# Editing a nanobody against ribonuclease VapC

The target is ribonuclease VapC from an unclassified Elusimicrobiota bacterium.

Target sequence: MRLFVDTGALTALNAPRDPYHARAVEFLRSLPAGTSLTTNNLVFAETVTLMAARYGQDAAVRFADGFLASRLWSVVHYADEALERAAVSTMRRFRDKELSFTDAAVIATVKAEDLDGVFGFDEDFARCGLKLYPLP

Starting nanobody (the binder, numbered sequentially): QVKLQESGGGLVQPGESLTLSCAVSVRLSRILIAGWYRQAPGKQREMVASILFLGVTNYLDSVKGRFTVSRDNTKNTVKLQMNSLKPEDTAIYYCNALVQDKGVVENYWGQGTQVTVSS

The predicted pose of the binder on its target:
Amino acid sequence: MRLFVDTGALTALNAPRDPYHARAVEFLRSLPAGTSLTTNNLVFAETVTLMAARYGQDAAVRFADGFLASRLWSVVHYADEALERAAVSTMRRFRDKELSFTDAAVIATVKAEDLDGVFGFDEDFARCGLKLYPLP
Amino acid sequence: QVKLQESGGGLVQPGESLTLSCAVSVRLSRILIAGWYRQAPGKQREMVASILFLGVTNYLDSVKGRFTVSRDNTKNTVKLQMNSLKPEDTAIYYCNALVQDKGVVENYWGQGTQVTVSS
Repeated sequence: MRLFVDTGALTALNAPRDPYHARAVEFLRSLPAGTSLTTNNLVFAETVTLMAARYGQDAAVRFADGFLASRLWSVVHYADEALERAAVSTMRRFRDKELSFTDAAVIATVKAEDLDGVFGFDEDFARCGLKLYPLP
Repeated sequence: QVKLQESGGGLVQPGESLTLSCAVSVRLSRILIAGWYRQAPGKQREMVASILFLGVTNYLDSVKGRFTVSRDNTKNTVKLQMNSLKPEDTAIYYCNALVQDKGVVENYWGQGTQVTVSS
């Protein structure tokens, strides 16, 4: 199984009091052997920004340092102009939804790379036709 | 191949403490989640404690406040400190790690170490 890790999953895993924390941890434990996890620099930046807003600058820097040191994301996709254009096109197609630019980039990446789905908790991914994990 | 080797089990009296160690053959920075499971005779294996890659810990309710899971990156080990041991903590304790290599995850298990708390 090949999954894109979204901001919601990283936030949930890093914050024990997040309402999705237990579900995120349980999902990691249930991953089939050979599962591929990837993310991108837009998700990283959004997560750091969110951590700063919710828990302050020091918490955000600790998260960022830990994430970069973990080696868990041995290949982080770096968004380029082609992905940026695809993300804007995605926002235009789903304008009845309140997608962030990062969400639109995730959708575009999952489709372009033919990934199996998204690890996260934003139901807008499911409404846009992606498989959202963990399953309800 | 990743290898996990538990140590530190034994026979103790109620109220005593034990420290379990799990030696890991790869850098701990490759571990997404590590932890300890236990299985008592006639019971299902249950998660006791876990530690995620950013240091967040989770515990079985019945061991909260008595057990502490930690990582020692210098010795490349995952530890379980078990305080105030009770007869119901008697079980085989297993180390488990979800290890990532180039984005692909694999589960690994140790052989187990016996912990016996006399009644």

All structures and outcomes here come from computational models of the complex, not from measurements.

## Mutant 1: Phe53 to Leu and Gln100 to Arg

Editing the binder's CDR2 and CDR3 together gives a mutant that underperforms the starting design in silico. Leu53 still rests against target Leu72, and Arg100 extends the glutamine's backbone hydrogen bonding from target Leu72 to Arg71. Binder Met47, however, loses contact with target Arg29. Either edit could be responsible, and the starting design remains the current lead.

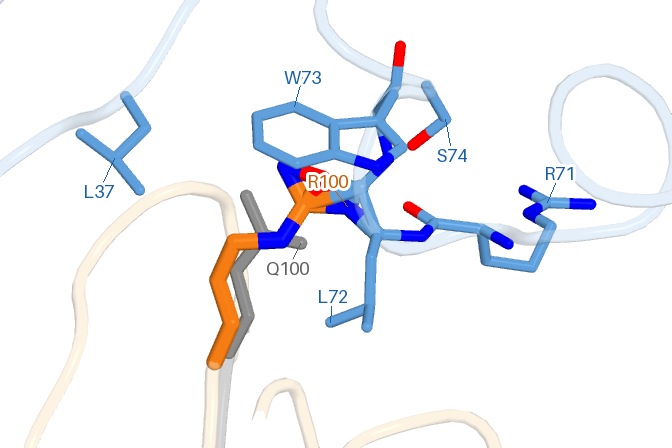
Gln100 to Arg beside target Arg71 and Leu72, with the old side chain gray, the new one orange and target residues blue. Dashes in these pictures mark polar contacts in a single prediction; some don't hold up in repeat predictions, and the text doesn't count them.

## Mutant 2: Val104 to Ile

This CDR3 edit leaves predicted binding about the same. Valine lies against target Gly34, and the longer isoleucine also reaches Ser36. These small residues probably offer little nonpolar surface to bury, and the edit is not kept.

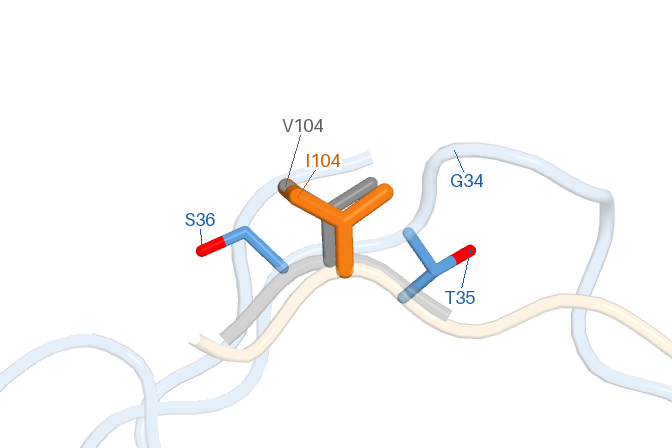
Val104 to Ile beside target Gly34, Thr35 and Ser36.

## Mutant 3: Leu98 to Ile

With isoleucine at this CDR3 position, the binder performs on a par with the current lead in silico. The contact shifts along a target helix from Leu28 to Arg29. Elsewhere, binder Arg30 meets target Arg71 while binder Met47 leaves Arg29. These exchanges appear to balance, and Leu98 stays.

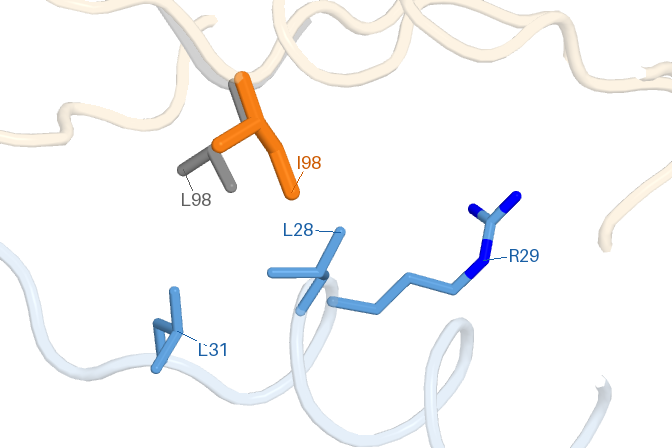
Leu98 to Ile near target Leu28, Arg29 and Leu31.

## Mutant 4: Ile33 to Glu and Ser50 to Trp

This CDR1 and CDR2 pair is predicted to bind far worse. Originally, Ile33 grazes target Val25 and Arg29, and Ser50 hydrogen bonds to Arg29. The mutant cannot be placed reliably on the target, so its contacts are unknown. A charge beside valine or a bulky ring in serine's place could each be disruptive. Both edits are dropped.

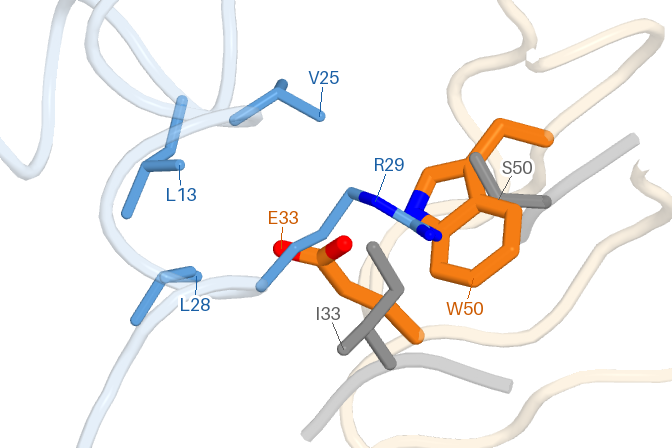
Ile33 to Glu and Ser50 to Trp near target Val25 and Arg29.

## Mutant 5: Ile33 to Leu

Leucine at this CDR1 position outperforms the current lead in silico. Where isoleucine only brushes target Val25 and Arg29, leucine settles against both, and binder Gln100 gains a hydrogen bond to the backbone of target Arg71. Moving the branch one carbon outward probably fits the helix surface better without adding size. This mutant becomes the current lead.

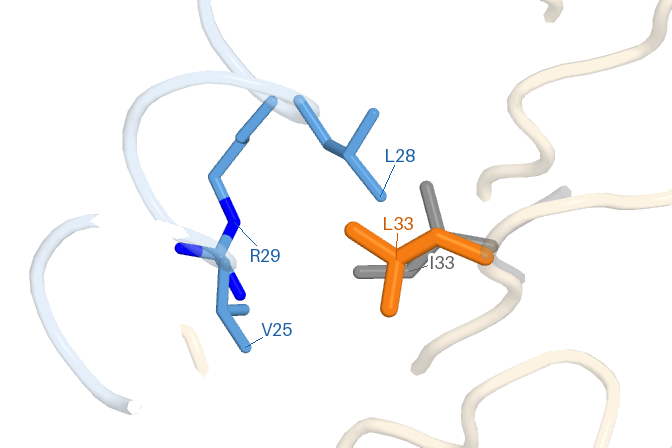
Ile33 to Leu beside target Val25, Leu28 and Arg29.

## Mutant 6: Val56 to Trp and Asn58 to Tyr

With two aromatics in CDR2, the nanobody is predicted to bind worse. Trp56 keeps valine's contacts with target Asn14 and Pro16 and adds a hydrogen bond to the Asn14 backbone. Tyr58 gives up asparagine's hydrogen bond to target His21 and leans on Val25 instead. Binder Leu32 also loses target Trp73, and binder Gln100 its bond to target Leu72. The added bulk may displace the binder, and neither edit is kept.

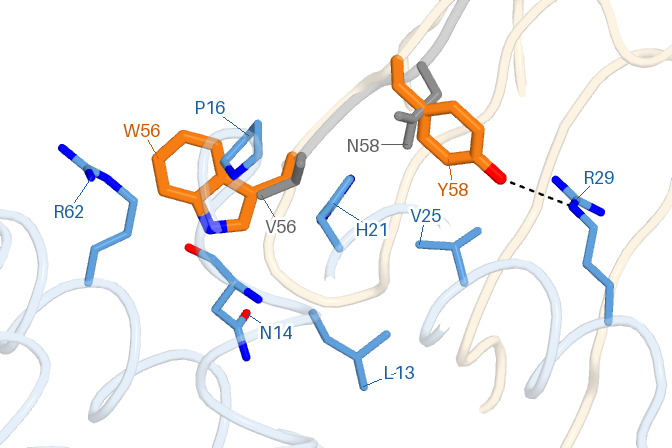
Val56 to Trp and Asn58 to Tyr near target Asn14, Pro16, His21 and Val25.

## Mutant 7: Leu98 to Ser

Serine at this CDR3 position underperforms in silico. Leucine sits against target Leu28, whereas serine hardly reaches Leu28 or Arg29, and binder Val105 loses its packing with target Thr35. Since isoleucine is tolerated here, the position seems to need nonpolar bulk. Leu98 is retained.

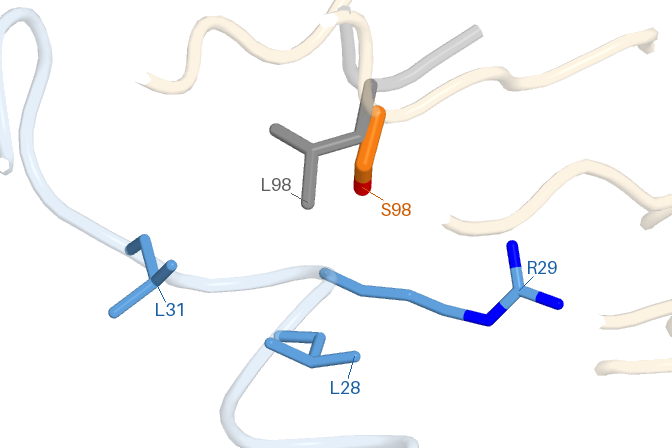
Leu98 to Ser near target Leu28 and Arg29.

## Mutant 8: Val56 to Glu

Predicted binding worsens with this CDR2 edit. Glutamate meets the same target residues as valine, Asn14 and Pro16, while binder Gln100 loses its bond to the backbone of target Arg71. The carboxylate may be partly shielded from water without gaining a charged partner. Valine stays.

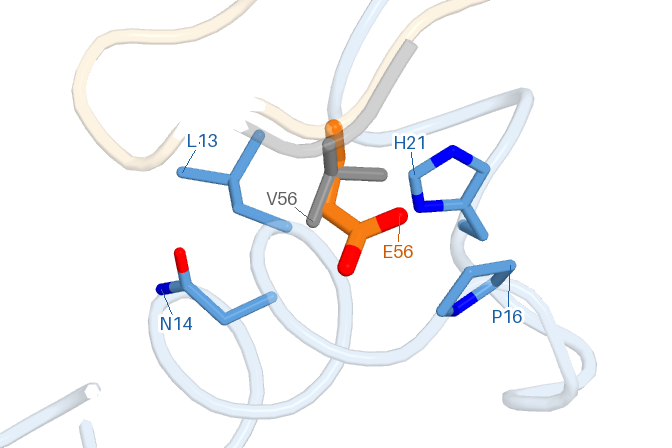
Val56 to Glu beside target Asn14 and Pro16.

## Mutant 9: Asn58 to Asp and Lys102 to Arg

Together, these CDR2 and CDR3 edits are predicted to bind better. Like asparagine, Asp58 touches and hydrogen bonds to target His21, and like lysine, Arg102 only skims target Ser74. The unchanged contacts do not explain the gain. A carboxylate might partner histidine more strongly, but neither edit is tested alone. Both enter the current lead.

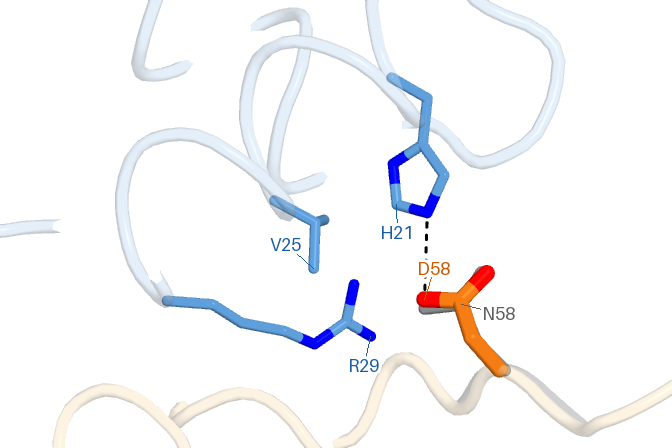
Asn58 to Asp near target His21, Val25 and Arg29.

## Mutant 10: Leu32 to Thr

The binder underperforms in silico with threonine at this CDR1 position. Leucine lies against target Leu72 and Trp73, while threonine touches Leu28 and Leu72 and loses the tryptophan. A shorter, partly polar side chain probably covers this hydrophobic patch less well, and the edit is dropped.

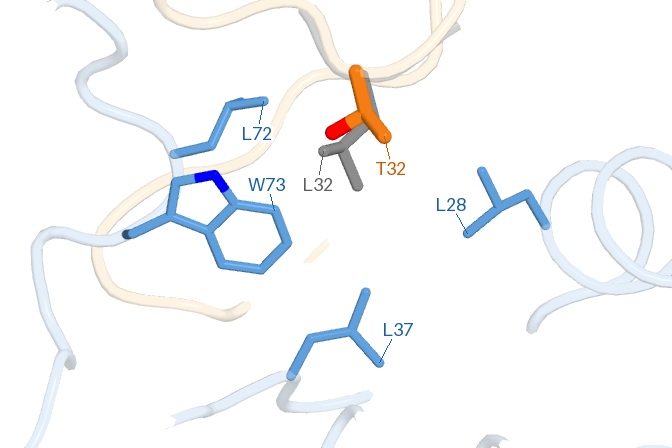
Leu32 to Thr among target Leu28, Leu72 and Trp73.

## Mutant 11: Leu54 to Ile

This CDR2 edit makes little difference to predicted binding. Isoleucine keeps leucine's contacts with target Asn14 and Gly66 but loses Phe63. Neighboring binder Phe53 picks up Gly66, which may compensate. The current lead keeps Leu54.

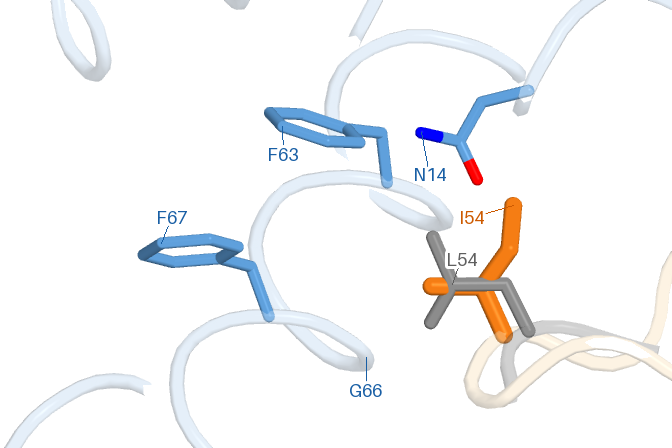
Leu54 to Ile near target Asn14, Phe63 and Gly66.

## Mutant 12: Phe53 to Trp and Leu98 to Ala

Combining these CDR2 and CDR3 edits yields a mutant predicted to bind worse. Trp53 preserves phenylalanine's contacts with target Leu72 and Trp73, but Ala98 scarcely reaches target Leu28. Binder Gly103 and Val105 lose backbone hydrogen bonds to target Leu37 and Gly34, respectively, and Val105 no longer nestles against Thr35. This resembles the serine result at position 98, although tryptophan may contribute. Both edits are discarded.

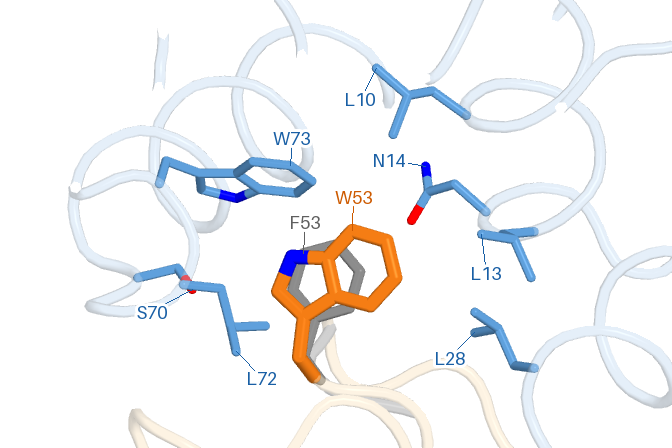
Phe53 to Trp near target Leu72 and Trp73.

## Mutant 13: Gln100 to Arg

On its own, this CDR3 edit roughly matches the current lead in silico. Glutamine touches target Leu72 and bonds to its backbone, while arginine bonds to the backbone of Arg71, Trp73 and Ser74 and lies along Leu72 to Ser74. Other contacts shift both ways, and the loss of the backbone bond from binder Gly103 to target Leu37 may help offset the gains.

Gln100 stays. The result hints that Phe53 to Leu was the costly edit in mutant 1, though the background differs.

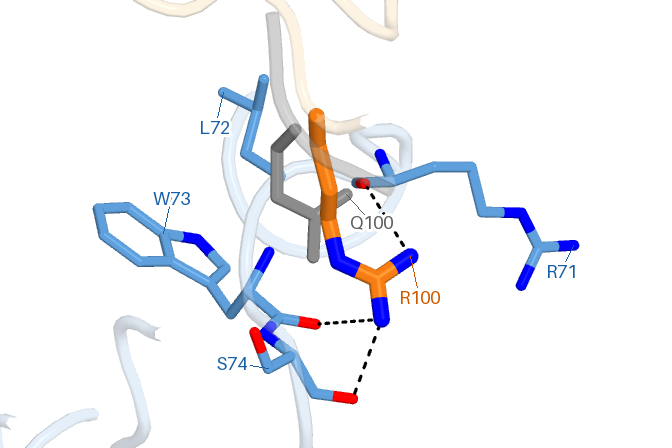
Gln100 to Arg beside target Arg71, Leu72, Trp73 and Ser74.

## Mutant 14: Asp58 to Ala

Alanine at this CDR2 position is predicted to bind worse. It cannot make aspartate's hydrogen bond to target His21 and retains only a glancing contact. A new bond from binder Asn107 to the backbone of target Arg29 apparently does not compensate. As with the tyrosine mutant, the outcome suggests that His21 needs a well-placed polar partner. Asp58 remains.

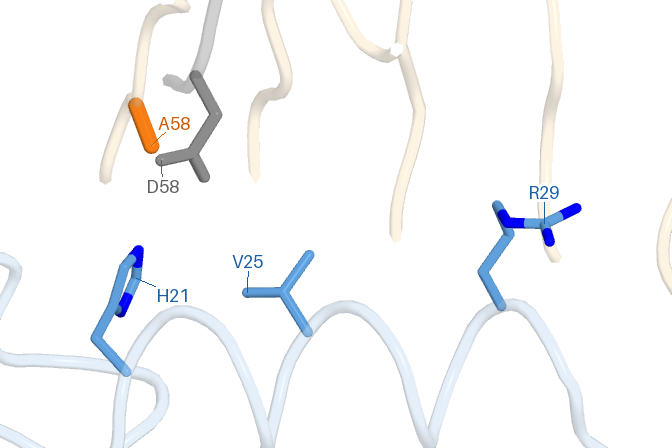
Asp58 to Ala near target His21.

## Mutant 15: Gln100 to Met

With methionine in this CDR3 position, the mutant outperforms the current lead in silico. Glutamine's hydrogen bond to the backbone of target Leu72 disappears, but methionine fits against Leu37, Leu72 and Trp73. Binder Leu32 gains target Leu28, while binder Leu33 and Val105 lose their packing with target Arg29 and Thr35, respectively.

Burying a flexible nonpolar chain here seems to be worth more than the hydrogen bonds of glutamine or arginine. The edit is carried forward.

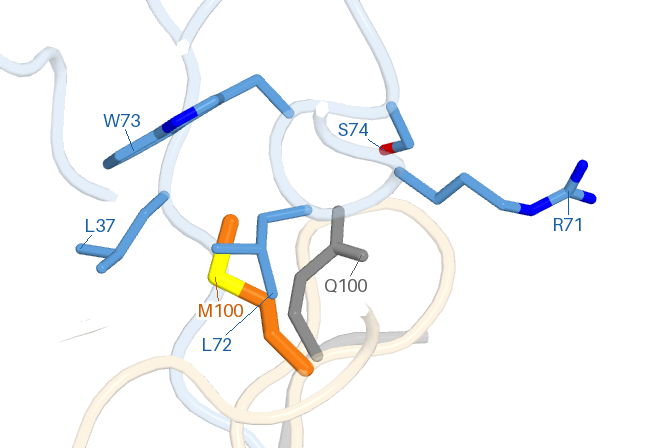
Gln100 to Met among target Leu37, Leu72 and Trp73.

## Mutant 16: Arg102 to Leu

Predicted binding is essentially unchanged by this CDR3 edit. Arginine only brushes target Ser74, and leucine makes no consistent contact. The position appears peripheral, which suggests, without proving, that Asp58 matters more in mutant 9. Arg102 stays.

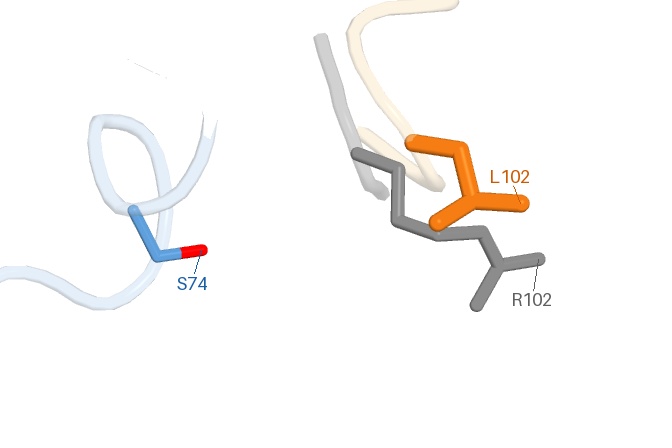
Arg102 to Leu near target Ser74.

## Mutant 17: Val105 to Gln

Glutamine at this CDR3 position underperforms by a wide margin in silico. The backbone hydrogen bonds to target Gly34 and Thr35 survive, as does contact with Leu31, but the side chain trades Leu37 for Thr35. Binder Leu33 also loses target Val25, and binder Met100 loses target Trp73. A polar amide probably suits the space between two leucines poorly and unsettles the wider interface. The edit is dropped.

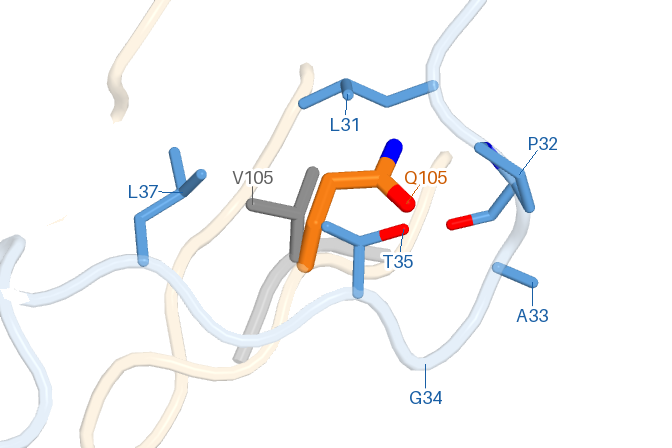
Val105 to Gln near target Leu31, Gly34, Thr35 and Leu37.

## Mutant 18: Leu52 to Ala

Shortening this CDR2 side chain gives a mutant predicted to bind far worse. Leucine rests against target Leu13, which alanine hardly reaches. The edit likely leaves a hydrophobic gap that a new hydrogen bond from binder Tyr37 to target Arg29 cannot offset. Leu52 is retained.

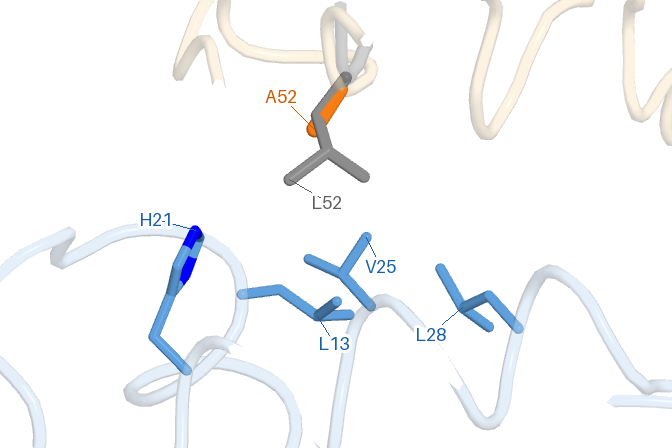
Leu52 to Ala near target Leu13, Val25 and Leu28.

## The final design

The best design overall is mutant 15, which carries Ile33 to Leu, Asn58 to Asp, Gln100 to Met and Lys102 to Arg. It is predicted to bind far better than the starting nanobody, and its interface is modelled with confidence.

Final sequence: QVKLQESGGGLVQPGESLTLSCAVSVRLSRILLAGWYRQAPGKQREMVASILFLGVTDYLDSVKGRFTVSRDNTKNTVKLQMNSLKPEDTAIYYCNALVMDRGVVENYWGQGTQVTVSS

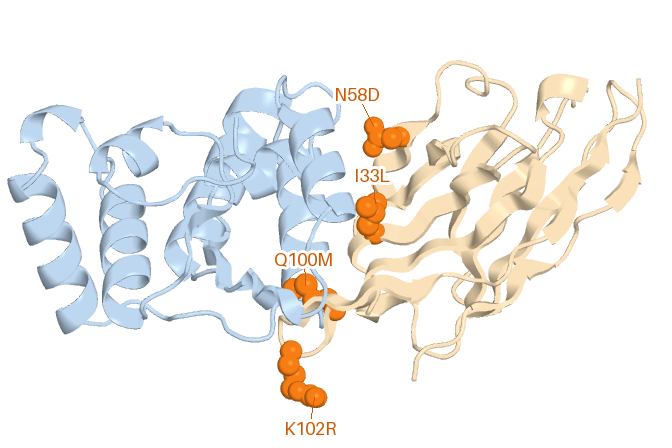
The final complex, with the target pale blue, the binder pale orange and the side chains that differ from the start as orange spheres.

## What this target wants from a binder

The predictions favor well-fitted nonpolar side chains over most of the site. Binder Leu52 against target Leu13 and binder Val105 between target Leu31 and Leu37 suffer the largest losses from single edits. Target Leu28, Leu37, Leu72 and Trp73 form a patch covered by binder Leu32, Phe53, Leu98 and Met100. Leucine suits position 33, opposite target Val25, while either leucine or isoleucine serves at 54 and 98.

The modelled polar contacts are more localized. Position 58 favors a short hydrogen-bonding partner for target His21, and binder Ser50 bonds to target Arg29. In CDR3, Gly103 and Val105 pair their backbones with the target strand from Gly34 to Leu37. Positions 102 and 104 tolerate the edits tried.

The models argue against shrinking positions 32, 52 and 98, placing a polar group at 105 or a negative charge at 56, and removing the bond to target His21. Every mutant that introduces tryptophan also fares worse, though always alongside another edit. Overall, the predictions favor edits of similar size that refine shape or polarity over added bulk or extra hydrogen bonds.